# An antibody Fv against methylmalonyl-CoA epimerase

The starting design is an antibody Fv that sits across helices, strands and loops of methylmalonyl-CoA epimerase from Gemmatimonadota, with its heavy chain making most of the contacts. All structures, and all judgments of stronger, weaker or unchanged binding, are computed rather than measured.

Target sequence: MNGLPLDHVGVAVPSIQESAAIFEPVTGATCSHIEELPEQDVNVAFLGSVELIEPRSDSSPIARFLASHGPGLHHIAYRVADLRETLQHLNTREFQLIDQNPRPGAQGHLVAFIHPKSTGGTLIELVQHVR

Starting design: VH: QVQLVQSGAEVKKPGASVKVSCKAFGYTFTVYYMHWVRQAPGQGLEWVGWIAPYFGITNYAQKFQGRVTMTRDTSISTAYMELSRLRSDDTAVYYCARRRFPPGGLAIWGQGTMVTVSS VL: DIQMTQSPSSVSASVGDRVTIACRASESVDNYLNWYQQRPGKAPQLLIYAASNLESGVPSRFSGSGSGTDFTLTINSLQPEDFATYYCQQNLRGRYTFGGGTKLEIK

H: and L: mark the binder's heavy and light chains, and unprefixed residues belong to the target. Numbering runs sequentially along each chain.

The helix carrying Gln17 and Glu18 lies at the centre of the site. Glu18 forms a salt bridge with H:Arg99 and a hydrogen bond with H:His35, while Gln17 hydrogen-bonds to L:Asn91 and L:Gly94. CDR-H2 covers Ile22 and Pro71, and CDR-H3 reaches Glu54, Arg56 and Ser57. Each variant is built on the current lead, the best design so far, and compared with it.

## The central helix and its surroundings

The first variant changes H:arginine 99 to asparagine and L:arginine 93 to asparagine, and comes out far behind in the prediction. The arginines, in CDR-H3 and CDR-L3, pair with Glu18 and Glu24 respectively. Short, neutral asparagine cannot form those salt bridges, a likely cause, although the variant cannot be placed reliably on the target.

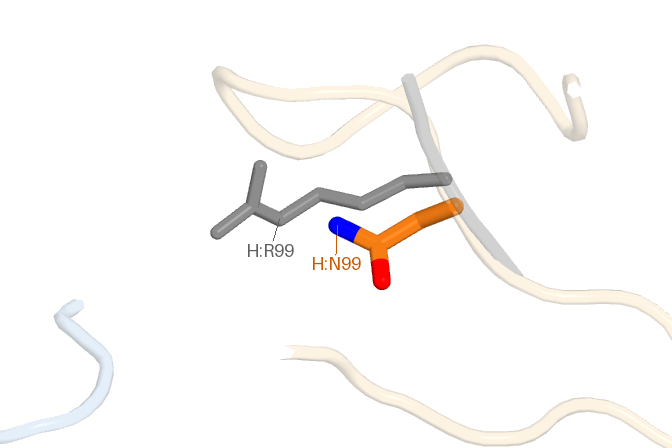
H:arginine 99 to asparagine, with the old binder overlaid on the new pose, the old side chain gray and the new orange; target residues, blue in other close-ups, are too distant to appear. Throughout, dashed lines are the polar contacts of just the one model drawn; the description keeps to bonds found in a majority of the models.

Next come H:phenylalanine 55 to isoleucine, H:glycine 104 to arginine and L:tyrosine 96 to valine. The predicted effect is negative. H:Phe55 rests on Pro71, while H:Gly104 and L:Tyr96 graze Gln17 and Glu18. None of their replacements keeps a stable contact, and H:Tyr54 loses its hydrogen bond to His69 and its packing on Gly70, suggesting a looser hold on this edge.

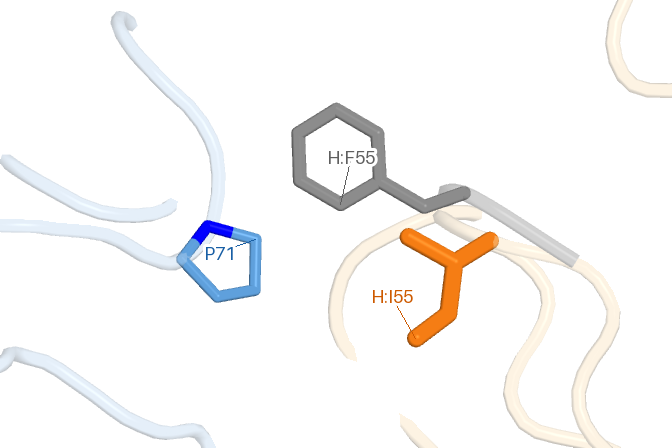
H:phenylalanine 55 to isoleucine, beside Pro71.

Changing H:tyrosine 33 to phenylalanine, H:tyrosine 54 to phenylalanine and H:phenylalanine 101 to lysine leaves the prediction about level. Removing the hydroxyls costs hydrogen bonds to Ser19 and the His69 backbone, but H:Phe33 packs against Pro14, Ser15 and Glu18, and H:Phe54 still covers His69 through Pro71. H:Lys101 keeps Ser57 and releases Arg56. The tyrosine rings seem to matter more than their hydroxyls. The starting design remains the current lead.

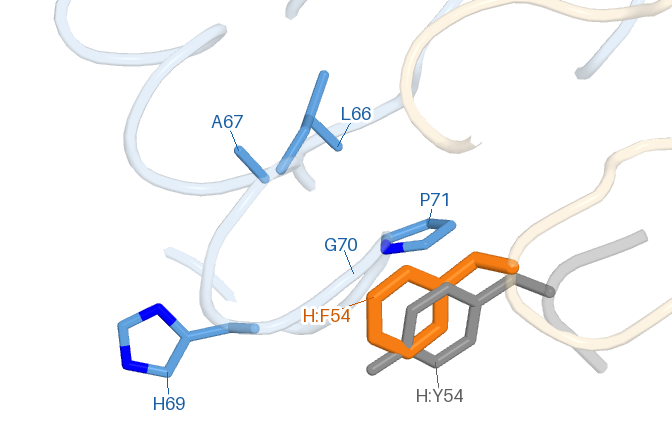
H:tyrosine 54 to phenylalanine, near His69, Gly70 and Pro71.

A variant combining H:tyrosine 33 to phenylalanine, H:alanine 52 to methionine and H:phenylalanine 101 to glutamate comes out ahead in the prediction and becomes the current lead. In CDR-H2, H:Ala52 makes no lasting contact, whereas H:Met52 spans Pro14 and Pro71, and H:Phe33 again meets Pro14. H:Glu101 hydrogen-bonds to the Asp58 backbone despite their like charges. Covering the nonpolar prolines plausibly helps, though no substitution is tested alone.

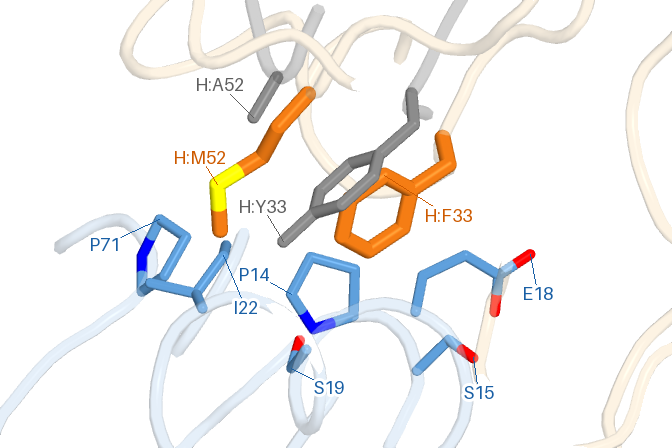
H:tyrosine 33 to phenylalanine and H:alanine 52 to methionine, with Pro14, Glu18 and Pro71.

## The edge from Leu66 to Pro71

For H:valine 31 to serine with H:tyrosine 54 to phenylalanine, the predicted effect is positive, and both are carried forward. In CDR-H1, H:Val31 packs against Leu66 and Ala67, while the smaller serine only brushes Pro14 and Leu66. H:Phe54 keeps Gly70 and Pro71 without the bond to His69. Elsewhere, H:Pro103 settles against Glu54 and Arg56, and H:Arg99 exchanges several polar contacts, including its salt bridge, for a bond to the Pro14 backbone. These mixed changes do not readily explain the gain.

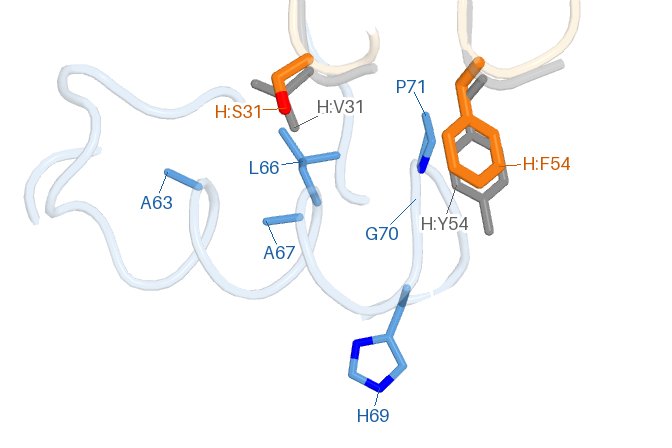
H:tyrosine 54 to phenylalanine and H:valine 31 to serine, with Leu66, Ala67, His69 and Pro71.

With H:serine 31 to lysine, H:phenylalanine 54 to arginine and H:glutamate 101 to lysine, the design falls far behind in the prediction. H:Arg54 still lies on Gly70 and Pro71, but neither lysine makes more than a glancing contact, and the hydrogen bonds from H:Glu101 and H:Tyr32 to Asp58 disappear. None of the new positive charges finds a salt bridge, so they may shed water without compensation.

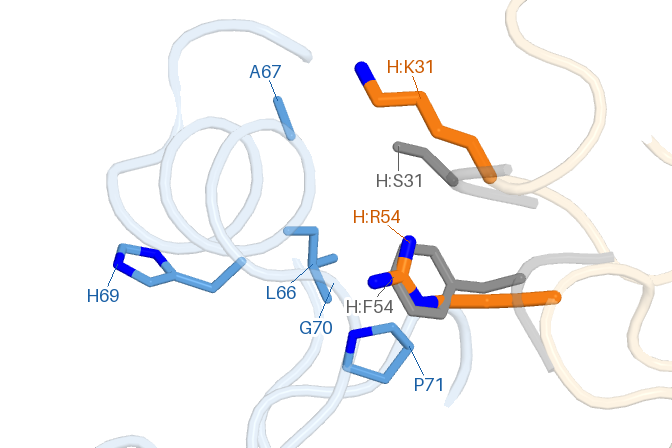
H:phenylalanine 54 to arginine and H:serine 31 to lysine, near Leu66, Gly70 and Pro71.

## The tip of CDR-H3

Substituting H:glutamate 101 to leucine and H:proline 103 to arginine has a roughly neutral predicted effect, and the current lead stays. H:Arg103 gives up the proline's packing on Glu54 and Arg56 for a salt bridge with Glu36, on a strand. H:Leu101 keeps Ser57, but its side chain cannot hydrogen-bond to Asp58. Gains and losses may cancel.

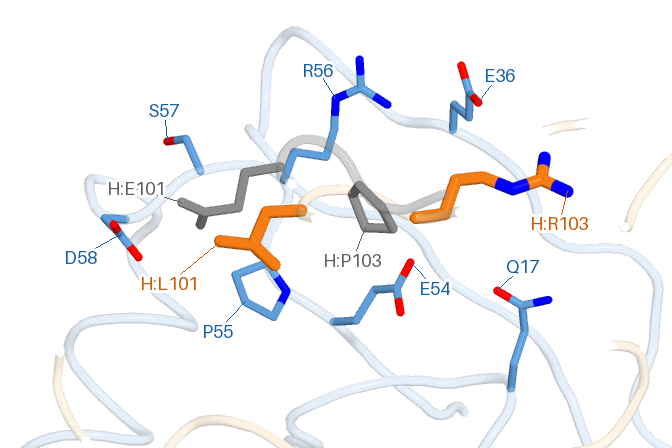
H:glutamate 101 to leucine and H:proline 103 to arginine, with Glu36, Ser57 and Asp58.

Pairing H:methionine 52 to leucine with H:proline 103 to arginine has a strongly negative predicted effect. The Glu36 salt bridge forms again, but the shorter, branched leucine hardly reaches Pro14 and Pro71, and H:Glu101 loses hold of Ser57 and Asp58. Since the previous variant tolerates the arginine, suspicion falls on the leucine.

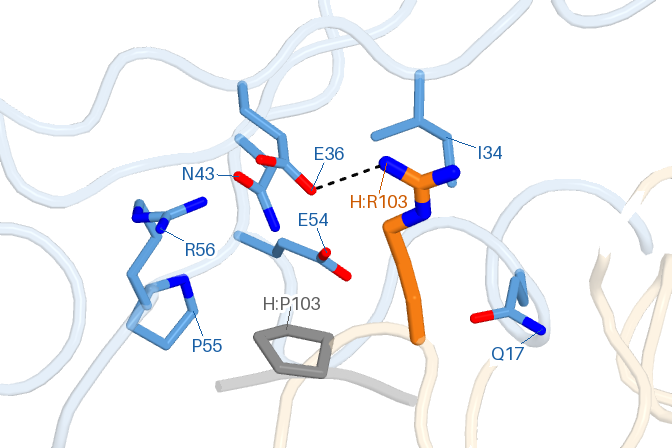
H:proline 103 to arginine, among Ile34, Glu36, Glu54 and Arg56.

When H:proline 102 to glycine accompanies H:proline 103 to arginine, the variant comes out ahead in the prediction and takes over as the current lead. H:Pro102 leans on Arg56, whereas H:Gly102 makes a backbone-to-backbone hydrogen bond with Pro55. H:Arg103 both packs against Glu36 and pairs with its charge. Glycine has flexibility and a backbone NH that proline lacks, which may let the loop fit closely while the arginine reaches its partner.

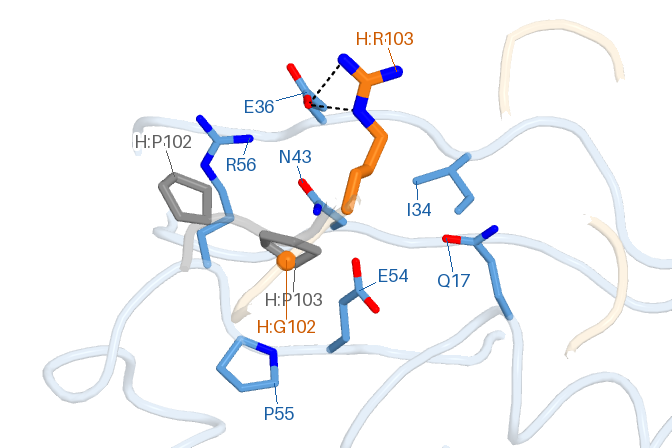
H:proline 103 to arginine and H:proline 102 to glycine, with Glu36, Pro55 and Arg56.

The next variant carries H:serine 31 to glycine and H:glycine 102 to arginine, and lands far behind in the prediction. H:Arg102 loses the Pro55 bond and presses against Arg56, where repulsion between positive charges is likely. H:Gly31 stays peripheral, but the nearby contacts of H:Thr28 with Ala67 and H:Phe54 with His69 are lost, so either substitution could contribute.

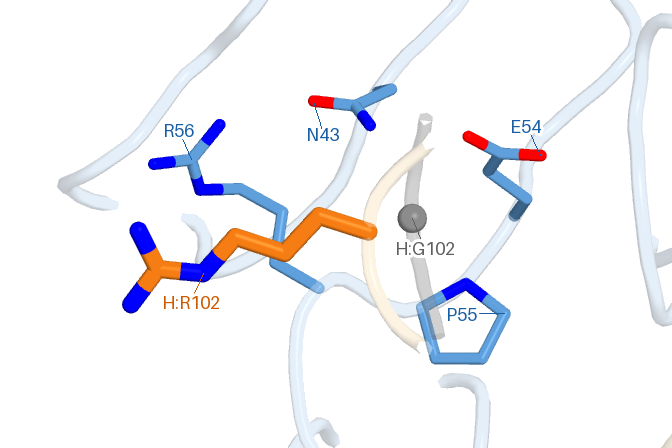
H:glycine 102 to arginine, beside Glu54, Pro55 and Arg56.

## Around Gln17 and Glu18

The predicted effect of H:arginine 99 to valine plus H:glutamate 101 to tryptophan is negative. In the current lead, H:Arg99 packs against Ser15, hydrogen-bonds to Gln17 and forms a salt bridge with Glu18; valine merely grazes Glu18. H:Trp101 rests on Asp58 and removes a pairing of like charges, but that apparently cannot repay the lost polar network.

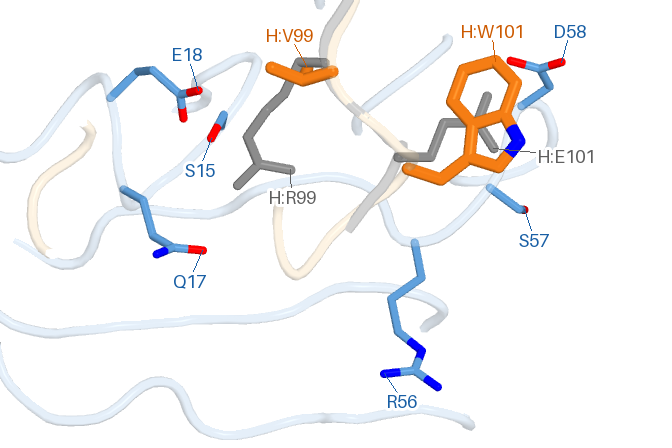
H:glutamate 101 to tryptophan and H:arginine 99 to valine, with Gln17, Glu18 and Asp58.

Combining H:arginine 99 to asparagine with L:glycine 94 to leucine puts the design far behind in the prediction. H:Asn99 only skims Pro14, Ser15 and Glu18. L:Leu94 reaches Ala21 but lacks the glycine's backbone bond to Gln17. Both chains thus lose a bond to Gln17, and a polar side chain seems insufficient at H:99 without arginine's length and charge.

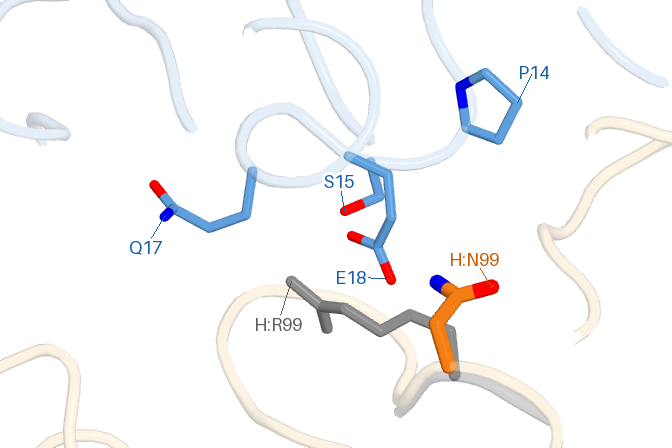
H:arginine 99 to asparagine, facing Pro14, Ser15, Gln17 and Glu18.

Another variant introduces H:phenylalanine 54 to aspartate and L:tyrosine 96 to asparagine. Its predicted effect is strongly negative. Of the ring's contacts with His69, Gly70 and Pro71, H:Asp54 retains only the proline, a poor partner for a charge. L:Tyr96 packs against and hydrogen-bonds to Glu18 in the current lead, and the shorter asparagine does neither. Lost aromatic coverage at either site could be responsible.

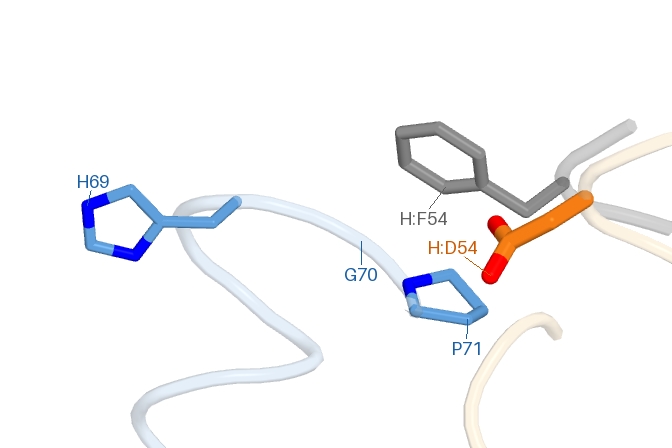
H:phenylalanine 54 to aspartate, beside His69, Gly70 and Pro71.

## The Pro14–Pro71 patch and the Ser57 loop

Taken together, H:methionine 52 to isoleucine and H:glutamate 101 to proline come out behind in the prediction. H:Ile52 leaves Pro14 and only brushes Ile22 and Pro71, again suggesting that a branched side chain lacks the necessary reach. H:Pro101 keeps the Ser57 contact, though it may constrain the loop.

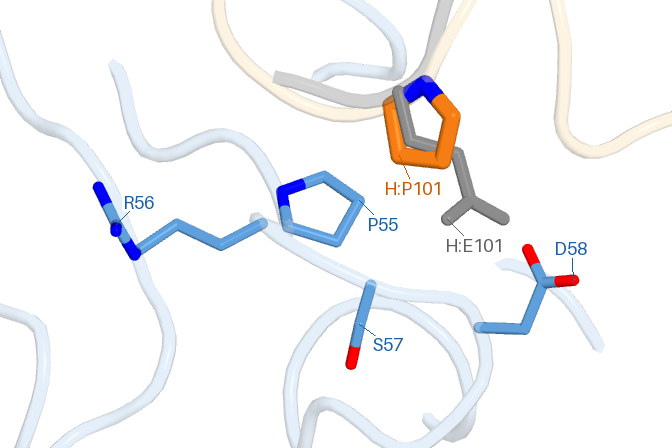
H:glutamate 101 to proline, near Arg56, Ser57 and Asp58.

For H:tryptophan 50 to aspartate with H:methionine 52 to leucine, the predicted effect is strongly negative. No dependable pose emerges, so only the old contacts offer clues. H:Trp50 lies against Glu18 and Ile22, and aspartate would replace that broad surface with a negative charge near Glu18. The methionine's span between the prolines is probably lost too.

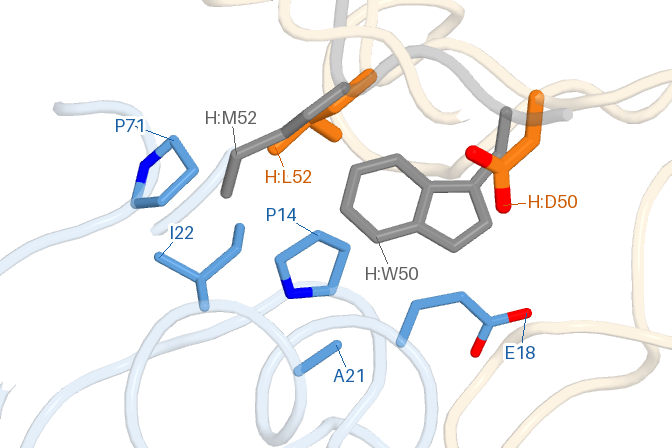
H:methionine 52 to leucine and H:tryptophan 50 to aspartate, with Pro14, Glu18, Ile22 and Pro71.

A variant with H:glycine 102 to proline and L:asparagine 53 to serine comes out far behind in the prediction. H:Pro102 packs against Glu54 and Arg56 but loses the backbone bond to Pro55. Position L:53, in CDR-L2, has no stable contact with either side chain, making the loss of glycine the likelier cause.

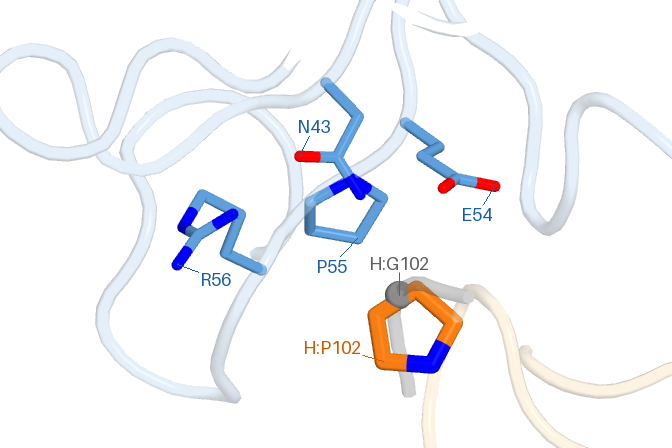
H:glycine 102 to proline, next to Glu54, Pro55 and Arg56.

Changing H:phenylalanine 33 to lysine, H:phenylalanine 55 to isoleucine and H:glutamate 101 to tyrosine has a strongly negative predicted effect. In the current lead, H:Phe33 covers Pro14, Ser15 and Glu18, H:Phe55 covers Pro71, and H:Glu101 touches Ser57. Removing rings from both prolines is a plausible cause, but the new pose is too uncertain to confirm it.

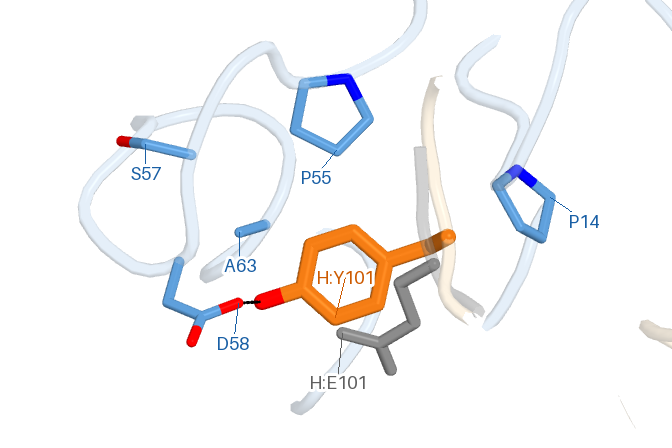
H:glutamate 101 to tyrosine, with the old binder overlaid on the new pose, near Pro55, Ser57 and Asp58.

## The interface as a whole

The best design is the variant that introduces H:Gly102 with H:Arg103, and it inherits H:Ser31, H:Phe33, H:Met52, H:Phe54 and H:Glu101. It comes out far ahead of the starting design in the prediction, with a confidently modelled interface.

Final design: VH: QVQLVQSGAEVKKPGASVKVSCKAFGYTFTSYFMHWVRQAPGQGLEWVGWIMPFFGITNYAQKFQGRVTMTRDTSISTAYMELSRLRSDDTAVYYCARRREGRGGLAIWGQGTMVTVSS VL: DIQMTQSPSSVSASVGDRVTIACRASESVDNYLNWYQQRPGKAPQLLIYAASNLESGVPSRFSGSGSGTDFTLTINSLQPEDFATYYCQQNLRGRYTFGGGTKLEIK

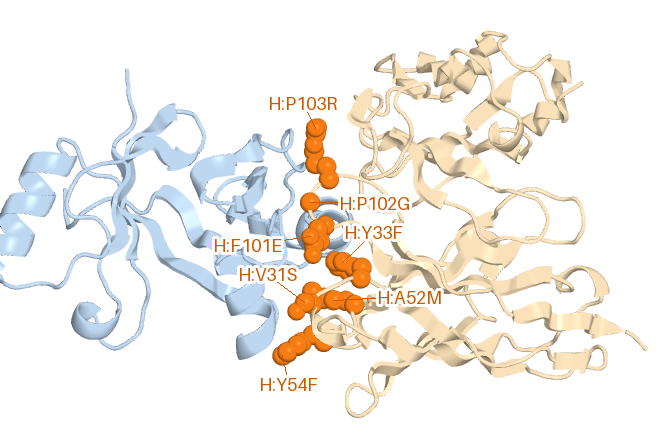
The whole final complex, with the target pale blue, the binder pale orange and side chains that differ from the start as orange spheres.

At the central helix, the predictions favor a polar network around Gln17 and Glu18: long, positive H:Arg99, supported by H:His35, L:Asn91, L:Gly94 and L:Tyr96. Over Pro14, Ile22 and Pro71 they favor nonpolar coverage, with aromatic rings at H:33, H:50, H:54 and H:55 and unbranched methionine at H:52. At the CDR-H3 tip, they favor glycine at H:102 for the Pro55 backbone together with arginine at H:103 for Glu36. Small serine suits H:31, and H:101 appears more permissive.

Because the substitutions come in groups, these preferences remain inferences. The predictions argue against shortening H:Arg99, branching at H:52, replacing the interface rings at H:33, H:50, H:54, H:55 or L:96 with charged or smaller residues, and putting proline or a positive charge at H:102 beside Arg56.